Researcher: The site on this DivIVA domain-containing protein from Catenulispora mixes acidic helical surface with arginine-rich loops and a few hydrophobic side chains. How does a 71-residue minibinder accommodate both charges while competing with water for the polar groups?

The target sequence is MDMADETARDLADWLLQEHARLPKRRYGSRRYVATDVIAFVGEVAARLYRGDLPETSWVRTTRFRTTTDLHSGYRMQPADELLSELQGRLAVARGGTDLAPGATTMIMRTERAGFRTTRNGGYDFQEVDMFLDQVIETLSQGQRPGAVPTFTRSRRGYATRDVDAFAEELRAYGSADPDYMSGP

The starting binder is QRVDFDDFEIRVSYRGREETLSRDTRRRINARYADYPPSSYGSRVRIVKRYFFDRFDIDADELSVELRRLR

Backbone model:
């Protein structure tokens, strides 16, 4: 048994412990469907106990169904924060670069960014998608995000309001107090 | 060769109907977007949604897309 196997087991123990503490609700605001979260956490833990470190991209890109009906579910923000922390711990375990805490969250938000499509004038699909890929790459290297380009308009494209809202979130992240770069 | 979407199981859901995309469909998506290879999960999801928007006029918020890397 090598150090990687022991590290993976410790990570699995941490994950299951934190998952057990996630707040659940059966009513109210939109929530992640509990069975989806349970299944994903179980698969990650099972792989970790085998000494298999999942790629951080798999964790980053996992999506859960949501519900607003009377259905058991996990509150989304605490669950997203756990997944963000898991990504950071996986990156360290795999020998990757430590990221600032806000960077992992922003990478996750960028991965999950969804924009409405329109036929009445929007931003060019390819330019927006290429920019989002660049944001993820830049943040993954420990750098601040670059400037948001002026996107070409296209009849069929992403709704400009949705893209602009994300761009403002990204600008706010990029101009935040340097203290968020130094840890929790 | 850029056979990016062949590395994934792609599940789509539209109005309560789910299906796994065939290899032929994955090949069509690869060919259509060969000049723009995605490098993130999010871009892959958006490209699949764009394919359905372009091909079937399905809006991005009507389609759920999940990708899982094949073993």
């Amino acid at each position: 048994m090598d150090m990687a196997d022991e590290t993976a087991r410790d990570l699995a123990d941490w994950l299951l412990q934190e998952h057990a503490r996630l707040p659940k609700r059966r009513y109210g605001s939109r929530r992640y469907v509990a069975t989806d979260v349970i299944a994903f956490v179980g698969e990650v833990a099972a792989r970790l106990y085998r000494g298999d470190l999942p790629e951080t991209s798999w964790v980053r890109t996992t999506r859960f169904r949501t519900t607003t009906d009377l259905h058991s579910g996990y509150r989304m923000q605490p669950a997203d924060e756990l997944l963000s922390e898991l990504q950071g711990r996986l990156a360290v375990a795999r020998g990757g670069t430590d990221l600032a805490p806000g960077a992992t969250t922003m990478i996750m938000r960028t991965e999950r960014a969804g924009f409405r499509t329109t036929r009445n004038g929007g931003y060019d699909f390819q330019e927006v998608d290429m920019f989002l890929d660049q944001v993820i790459e830049t943040l993954s290297q420990g750098q601040r995000p670059g400037a948001v380009p002026t996107f070409t308009r296209s009849r069929r494209g992403y709704a400009t309001r949705d893209v602009d809202a994300f761009a403002e979130e990204l600008r706010a992240y990029g101009s935040a107090d340097p203290d968020y770069m130094s840890g929790p | 060769q850029r056979v990016d979407f062949d590395d994934f199981e792609i599940r789509v859901s539209y109005r309560g109907r789910e299906e796994t995309l065939s290899r032929d469909t994955r090949r069509r998506i690869n060919a259509r977007y060969a000049d723009y290879p995605p490098s993130s999960y999010g871009s892959r999801v958006r490209i699949v949604k764009r394919y359905f928007f372009d091909r079937f006029d399905i809006d991005a918020d009507e389609l759920s897309v999940e990708l899982r890397r094949l073993r």

Modeller: The starting binder lays its second helix and the flanking loops across that site. Every structure and binding effect here, however plausible, is computed rather than measured.

Researcher: Binder Ser39, in the loop before that helix, hydrogen bonds to target Asp133 through backbone and side chain. Could S39K give a tighter hold?

Modeller: Yes, a tighter hold is predicted, and this candidate becomes the reference, our best so far. Lys39 keeps the backbone bond and lies against Asp133. Positive charge probably suits this acidic patch, though no salt bridge appears.

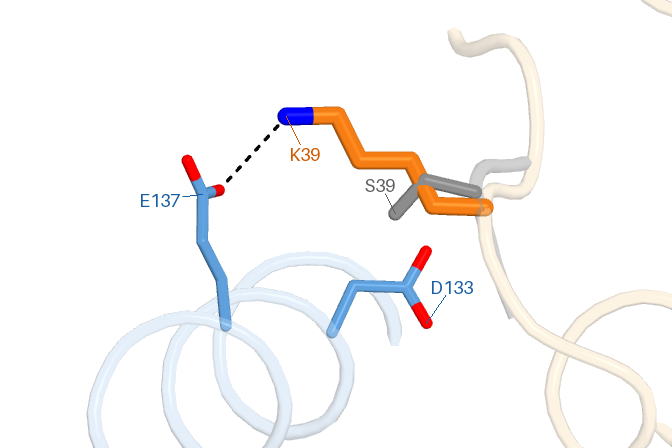
S39K near target Asp133 and Glu137, with the old side chain gray, the new one orange and target residues blue. These views use one predicted model apiece and draw its polar contacts as dashes; only those that persist from model to model count as bonds in the text.

Researcher: Binder Ser13 and Arg44 make no lasting target contact. Does S13T with R44K leave the target bound more firmly?

Modeller: No, about as firmly in the prediction, so the reference stays. The pose shifts and binder Lys39 stops resting against target Asp133, but neither conservative replacement engages the target.

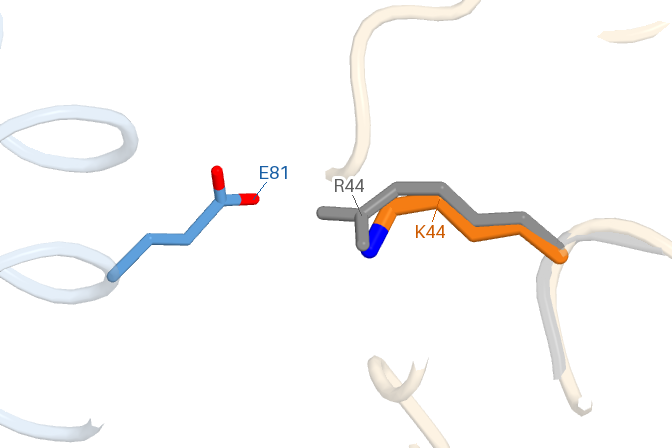
R44K with target Glu81.

Researcher: Binder Ser40 hydrogen bonds to target Asp133, and binder Asp54 forms a salt bridge with target Arg156. Does S40T with D54E bind more tightly or more loosely?

Modeller: More tightly, as modelled, and both carry forward. Thr40 keeps the bond and nestles against target Asp133 and Ile136, while Glu54 only grazes target Phe125 and Arg156. Threonine's extra methyl plausibly helps, but the substitutions cannot be credited separately.

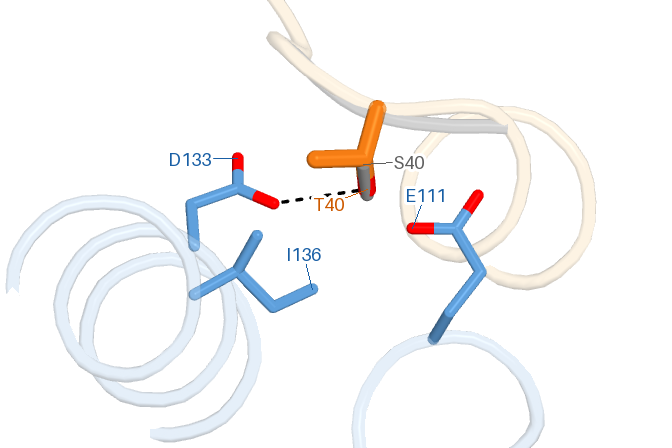
S40T with target Glu111, Asp133 and Ile136.

Researcher: Binder Pro37 has no steady contact, while binder Asp59 and Glu66 pair with target Arg119 and Arg63, respectively. Should I worry about P37N, D59P and E66Q together?

Modeller: No, they are predicted to enhance binding, and all join the reference. Both salt bridges go, Asn37 just reaches target Asp133, and Pro59 brushes target Thr117. Proline might stiffen its loop, but the contacts do not explain the gain.

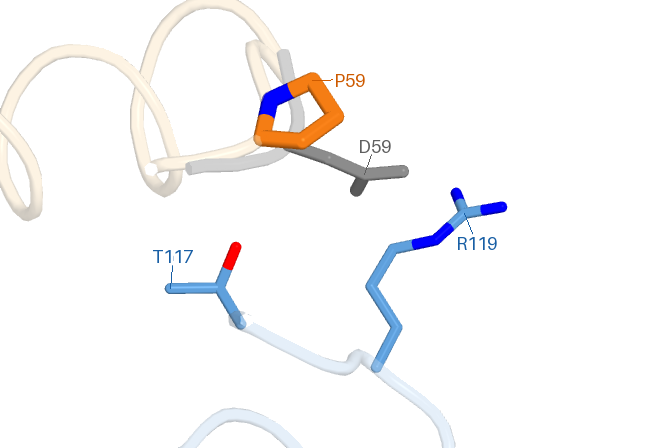
D59P with target Thr117 and Arg119.

Researcher: Binder Asp35 skims target Gln126. Binder Tyr36 covers target Gln126, Asp129 and Met130, hydrogen bonding to Asp133 and the Asp129 backbone. Does D35N with Y36E improve recognition?

Modeller: No, predicted recognition is about the same, and neither is kept. Asn35 still skims Gln126, while Glu36 leans on it, unfavorably close to Asp129. A new salt bridge from binder Arg50 to Asp129 may compensate.

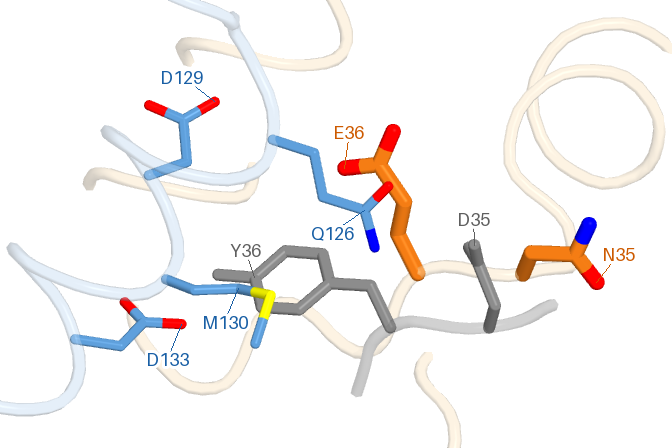
Y36E and D35N with target Gln126, Asp129, Met130 and Asp133.

Researcher: Binder Glu54 lightly touches target Phe125 and Arg156, and binder Ala60 sits against target Thr117, bonding through its backbone. Could E54F with A60E tighten the hold?

Modeller: No, the computed hold is looser. Phe54 contacts target Thr117, Arg119, Phe125 and Arg156, and Glu60 hydrogen bonds to Thr117. However, the pose shifts, and binder Arg46 loses its packing with target Asp129 and Leu132. The added bulk may disturb the existing fit.

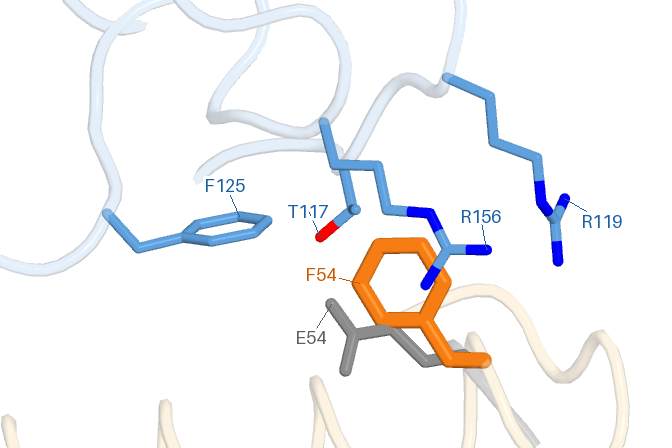
E54F with target Thr117, Arg119, Phe125 and Arg156.

Researcher: Binder Ser43 hydrogen bonds to target Asp133, and binder Asp57 pairs with target Arg119. Is the target bound more firmly with S43G and D57K?

Modeller: No, far less firmly in the model. Gly43 lacks the bonding hydroxyl, Lys57 puts positive charge against Arg119, and binder Tyr36 loses its hydrogen bonds. Charge repulsion and a helix loosened by glycine could both contribute.

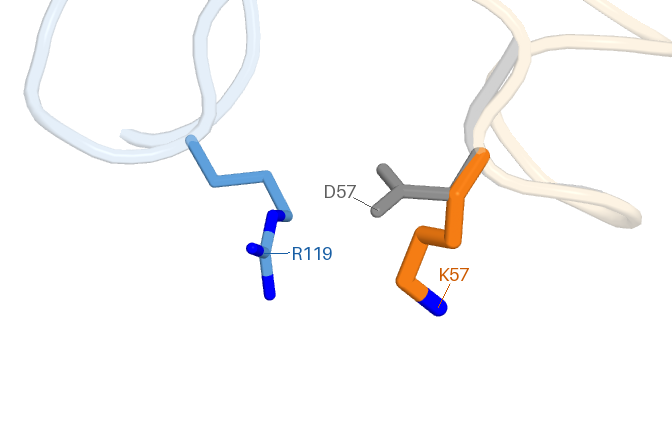
D57K with target Arg119.

Researcher: Binder Asp35 has only that glancing contact with target Gln126. Does D35S alone bind more tightly or more loosely than the reference?

Modeller: More loosely, by prediction. Ser35 makes similarly slight contact, but binder Tyr36 loses its bond to target Asp133. Position 35 may help shape the loop.

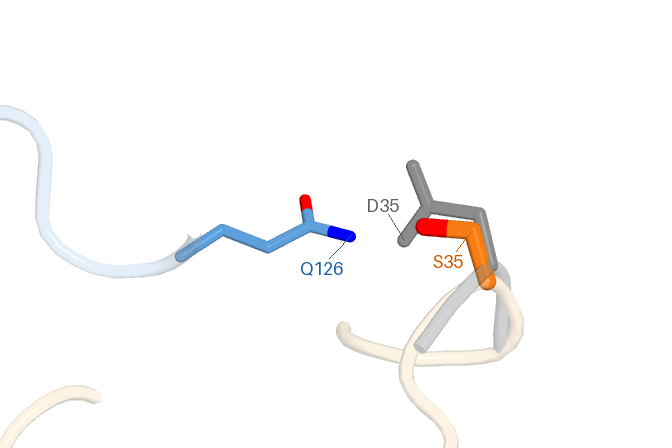
D35S with target Gln126.

Researcher: Binder Tyr41 rests on target Thr61, and its backbone bonds to target Glu111. Binder Arg50 lies against target Phe125, and binder Asp61 brushes target Arg116. Are Y41F, R50E and D61E together a concern?

Modeller: Yes, binding is predicted to worsen sharply. Phe41 meets target Thr61 and Arg63 without the Glu111 bond, Glu50 stays against Phe125, and binder Glu61 settles against Arg116. Binder Tyr36 also loses contacts. Reversing the charge at 50 near an acidic helix is suspect, but nothing isolates it.

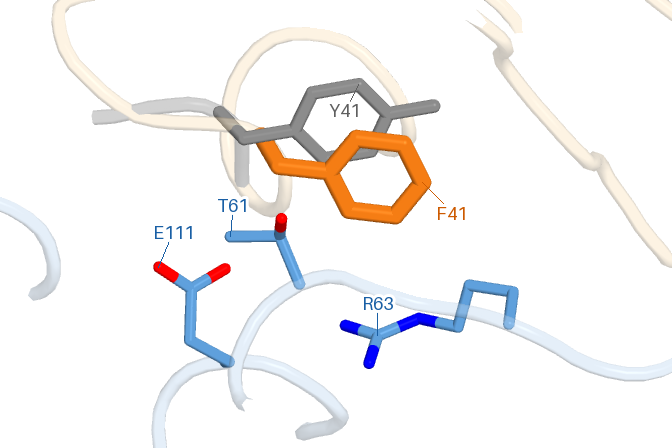
Y41F with target Thr61, Arg63 and Glu111.

Researcher: The backbone of binder Gly42 bonds to target Glu111, and binder Phe53 sits among target Thr117, Thr118, Arg119, Phe125 and Arg156. Does G42P with F53M improve recognition?

Modeller: No, predicted recognition is far worse, and the binder has no reliable placement. Proline lacks the amide hydrogen needed to donate a backbone bond, and methionine lacks a flat ring. Either loss could matter.

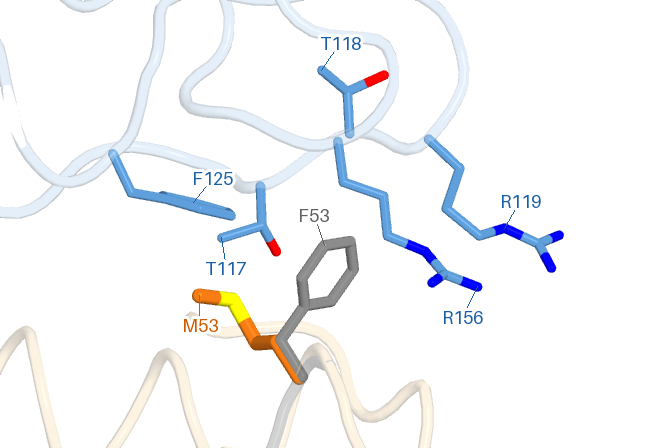
F53M laid onto the earlier pose, with target Thr117, Thr118, Arg119, Phe125 and Arg156.

Researcher: Binder Tyr36 spans target Gln126, Asp129 and Met130, and bonds to Asp133. Could Y36R tighten the hold?

Modeller: No, the predicted hold is much looser. Arg36 lies against Asp129 and forms a salt bridge with Asp133, but the pose shifts, and binder Lys39 and Thr40 lose their bonds to Asp133. Arginine seems to compete for a partner already in use.

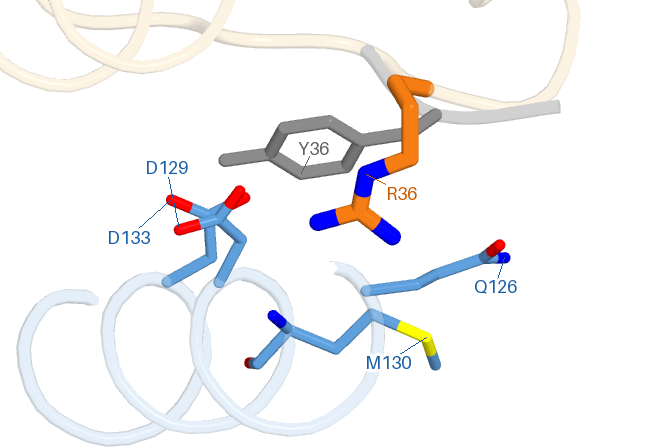
Y36R with target Gln126, Asp129, Met130 and Asp133.

Researcher: Starting again from that tyrosine's contacts, and with binder Ile47 grazing target Asp129, does Y36K with I47V bind more firmly?

Modeller: No, less firmly, as computed. Lys36 engages only target Gln126, through packing and a backbone bond, and Val47 has no lasting contact. Since glutamate at 36 is tolerated alongside D35N, positive charge may be the trouble, though I47V clouds the comparison.

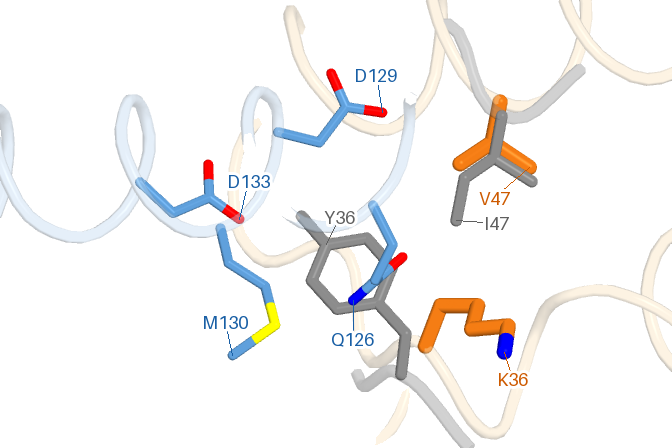
Y36K and I47V with target Gln126, Asp129, Met130 and Asp133.

Researcher: Binder Phe53 occupies its niche by target Phe125, and binder Pro59 brushes target Thr117. Is binding tighter or looser with F53M and P59V?

Modeller: Far looser in the prediction, again without a dependable pose. F53M is common to both such candidates, which suggests that the ring matters, although it never changes alone.

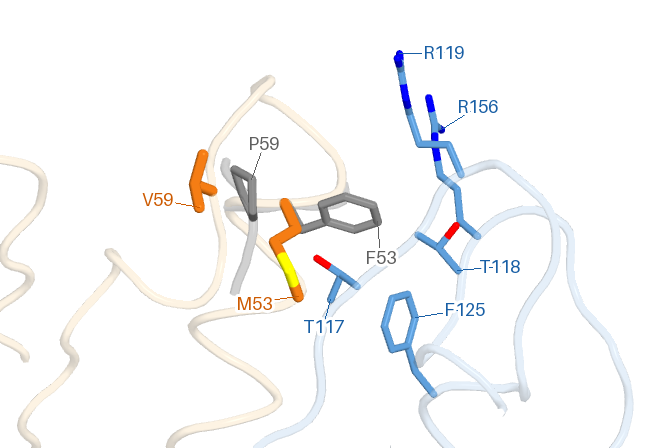
F53M and P59V laid onto the earlier pose, with target Thr117, Thr118, Arg119, Phe125 and Arg156.

Researcher: Binder Ile47 and Asp61 make only slight contact, with target Asp129 and Arg116 respectively. Should I worry about I47L with D61E?

Modeller: No, binding is expected to improve, and this becomes the reference. Leu47 has no steady contact, while Glu61 lies along Arg116 and bonds to the target Thr117 backbone. The pose shifts, costing binder Tyr36 its hydrogen bonds and bringing binder Arg32 near the like charge of target Arg156. Glutamate's reach may help, but D61E also appears with Y41F and R50E, so it guarantees nothing.

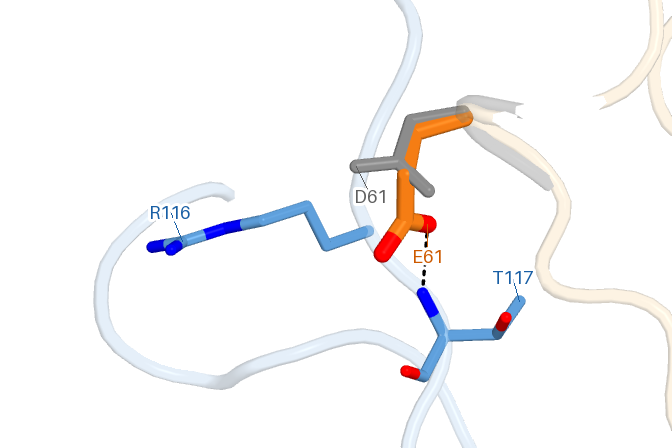
D61E with target Arg116 and Thr117.

Researcher: Binder Glu18 makes no steady contact, and binder Arg50 rests on target Phe125. Does E18A with R50H improve recognition?

Modeller: No, modelled recognition worsens greatly. Ala18 stays uninvolved, while His50 touches target Phe125 and Tyr158 and hydrogen bonds to Asp129 and Tyr158. Those additions do not explain the decline. As with R50E, losing positive charge may hurt, but E18A could also affect the fold.

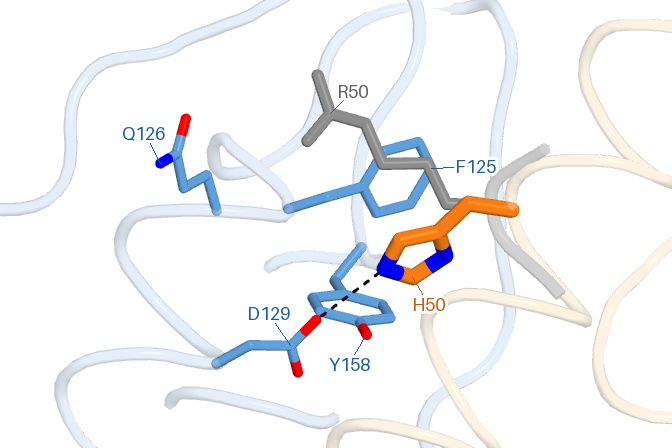
R50H with target Phe125, Gln126, Asp129 and Tyr158.

Researcher: Binder Arg46 bonds to the backbone of target Ala113 and forms a salt bridge with target Asp129. Could R46N give a tighter hold?

Modeller: No, the predicted hold stays similar, so the reference stands. In a shifted pose, Asn46 touches and hydrogen bonds to Asp129, and binder Arg32 moves away from target Arg156. Together these may offset the lost interactions.

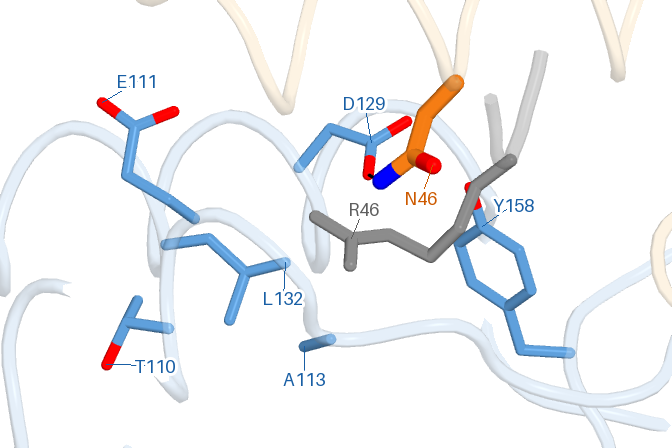
R46N with target Ala113, Asp129, Leu132 and nearby residues.

Researcher: Binder Asp35 still skims target Gln126. Does D35S leave the target bound more firmly than the present reference does?

Modeller: No, it is again predicted to bind less firmly. Ser35 has no lasting contact, the pose shifts, binder Tyr36 leaves target Met130, and binder Glu54 loses a backbone bond to target Arg156. An indirect effect on the loop again seems likely.

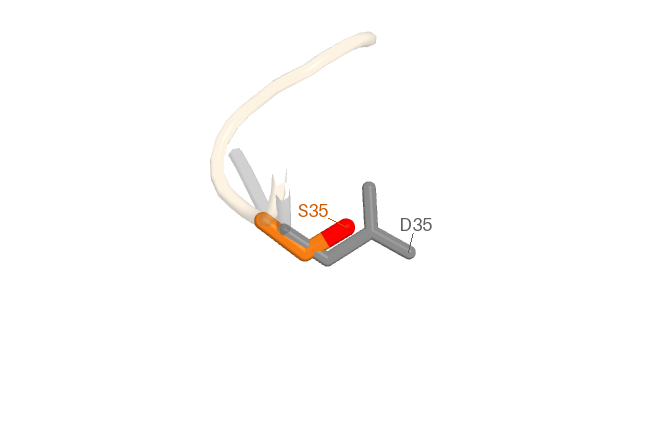
D35S, with no target residue close enough to be drawn.

Researcher: Which design is best overall?

Modeller: The reference carrying P37N, S39K, S40T, I47L, D54E, D59P, D61E and E66Q. It is predicted to bind far better than the start, with a confidently modelled interface.

Its sequence is QRVDFDDFEIRVSYRGREETLSRDTRRRINARYADYNPKTYGSRVRLVKRYFFERFDIPAEELSVQLRRLR

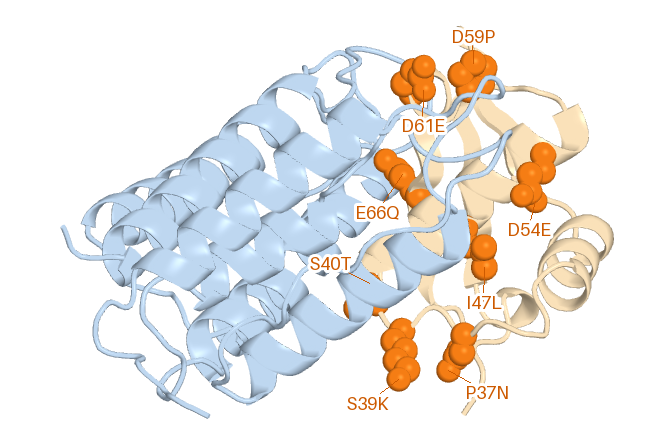
The whole final complex, with the target pale blue, the binder pale orange and side chains that differ from the start as orange spheres.

Researcher: What does this target want from a binder?

Modeller: On the acidic side, the predictions favor hydrogen bonds to target Asp133 from the backbone of binder Lys39 and the small hydroxyl side chains of Thr40 and Ser43. The backbone of binder Tyr41 and Gly42 serves target Glu111. Binder position 46 offers a donor to target Asp129, with arginine or asparagine, and binder Tyr36 covers target Gln126 and Met130, though its ring may be replaceable.

Toward the basic loops, they favor binder Phe53 and Arg50 against target Phe125, with acidic binder Asp57 and Glu61 by target Arg119 and Arg116. Small binder Ala60 fits against target Thr117.

They disfavor serine at binder position 35 and positive charge at 36. Less certainly, since these come in combinations, they disfavor proline at 42, glycine at 43, lysine at 57, added bulk at 54 and 60, and replacing Arg50 or Phe53. A new salt bridge or extra contact is not enough for a predicted gain, especially when it displaces the bonds around target Asp133.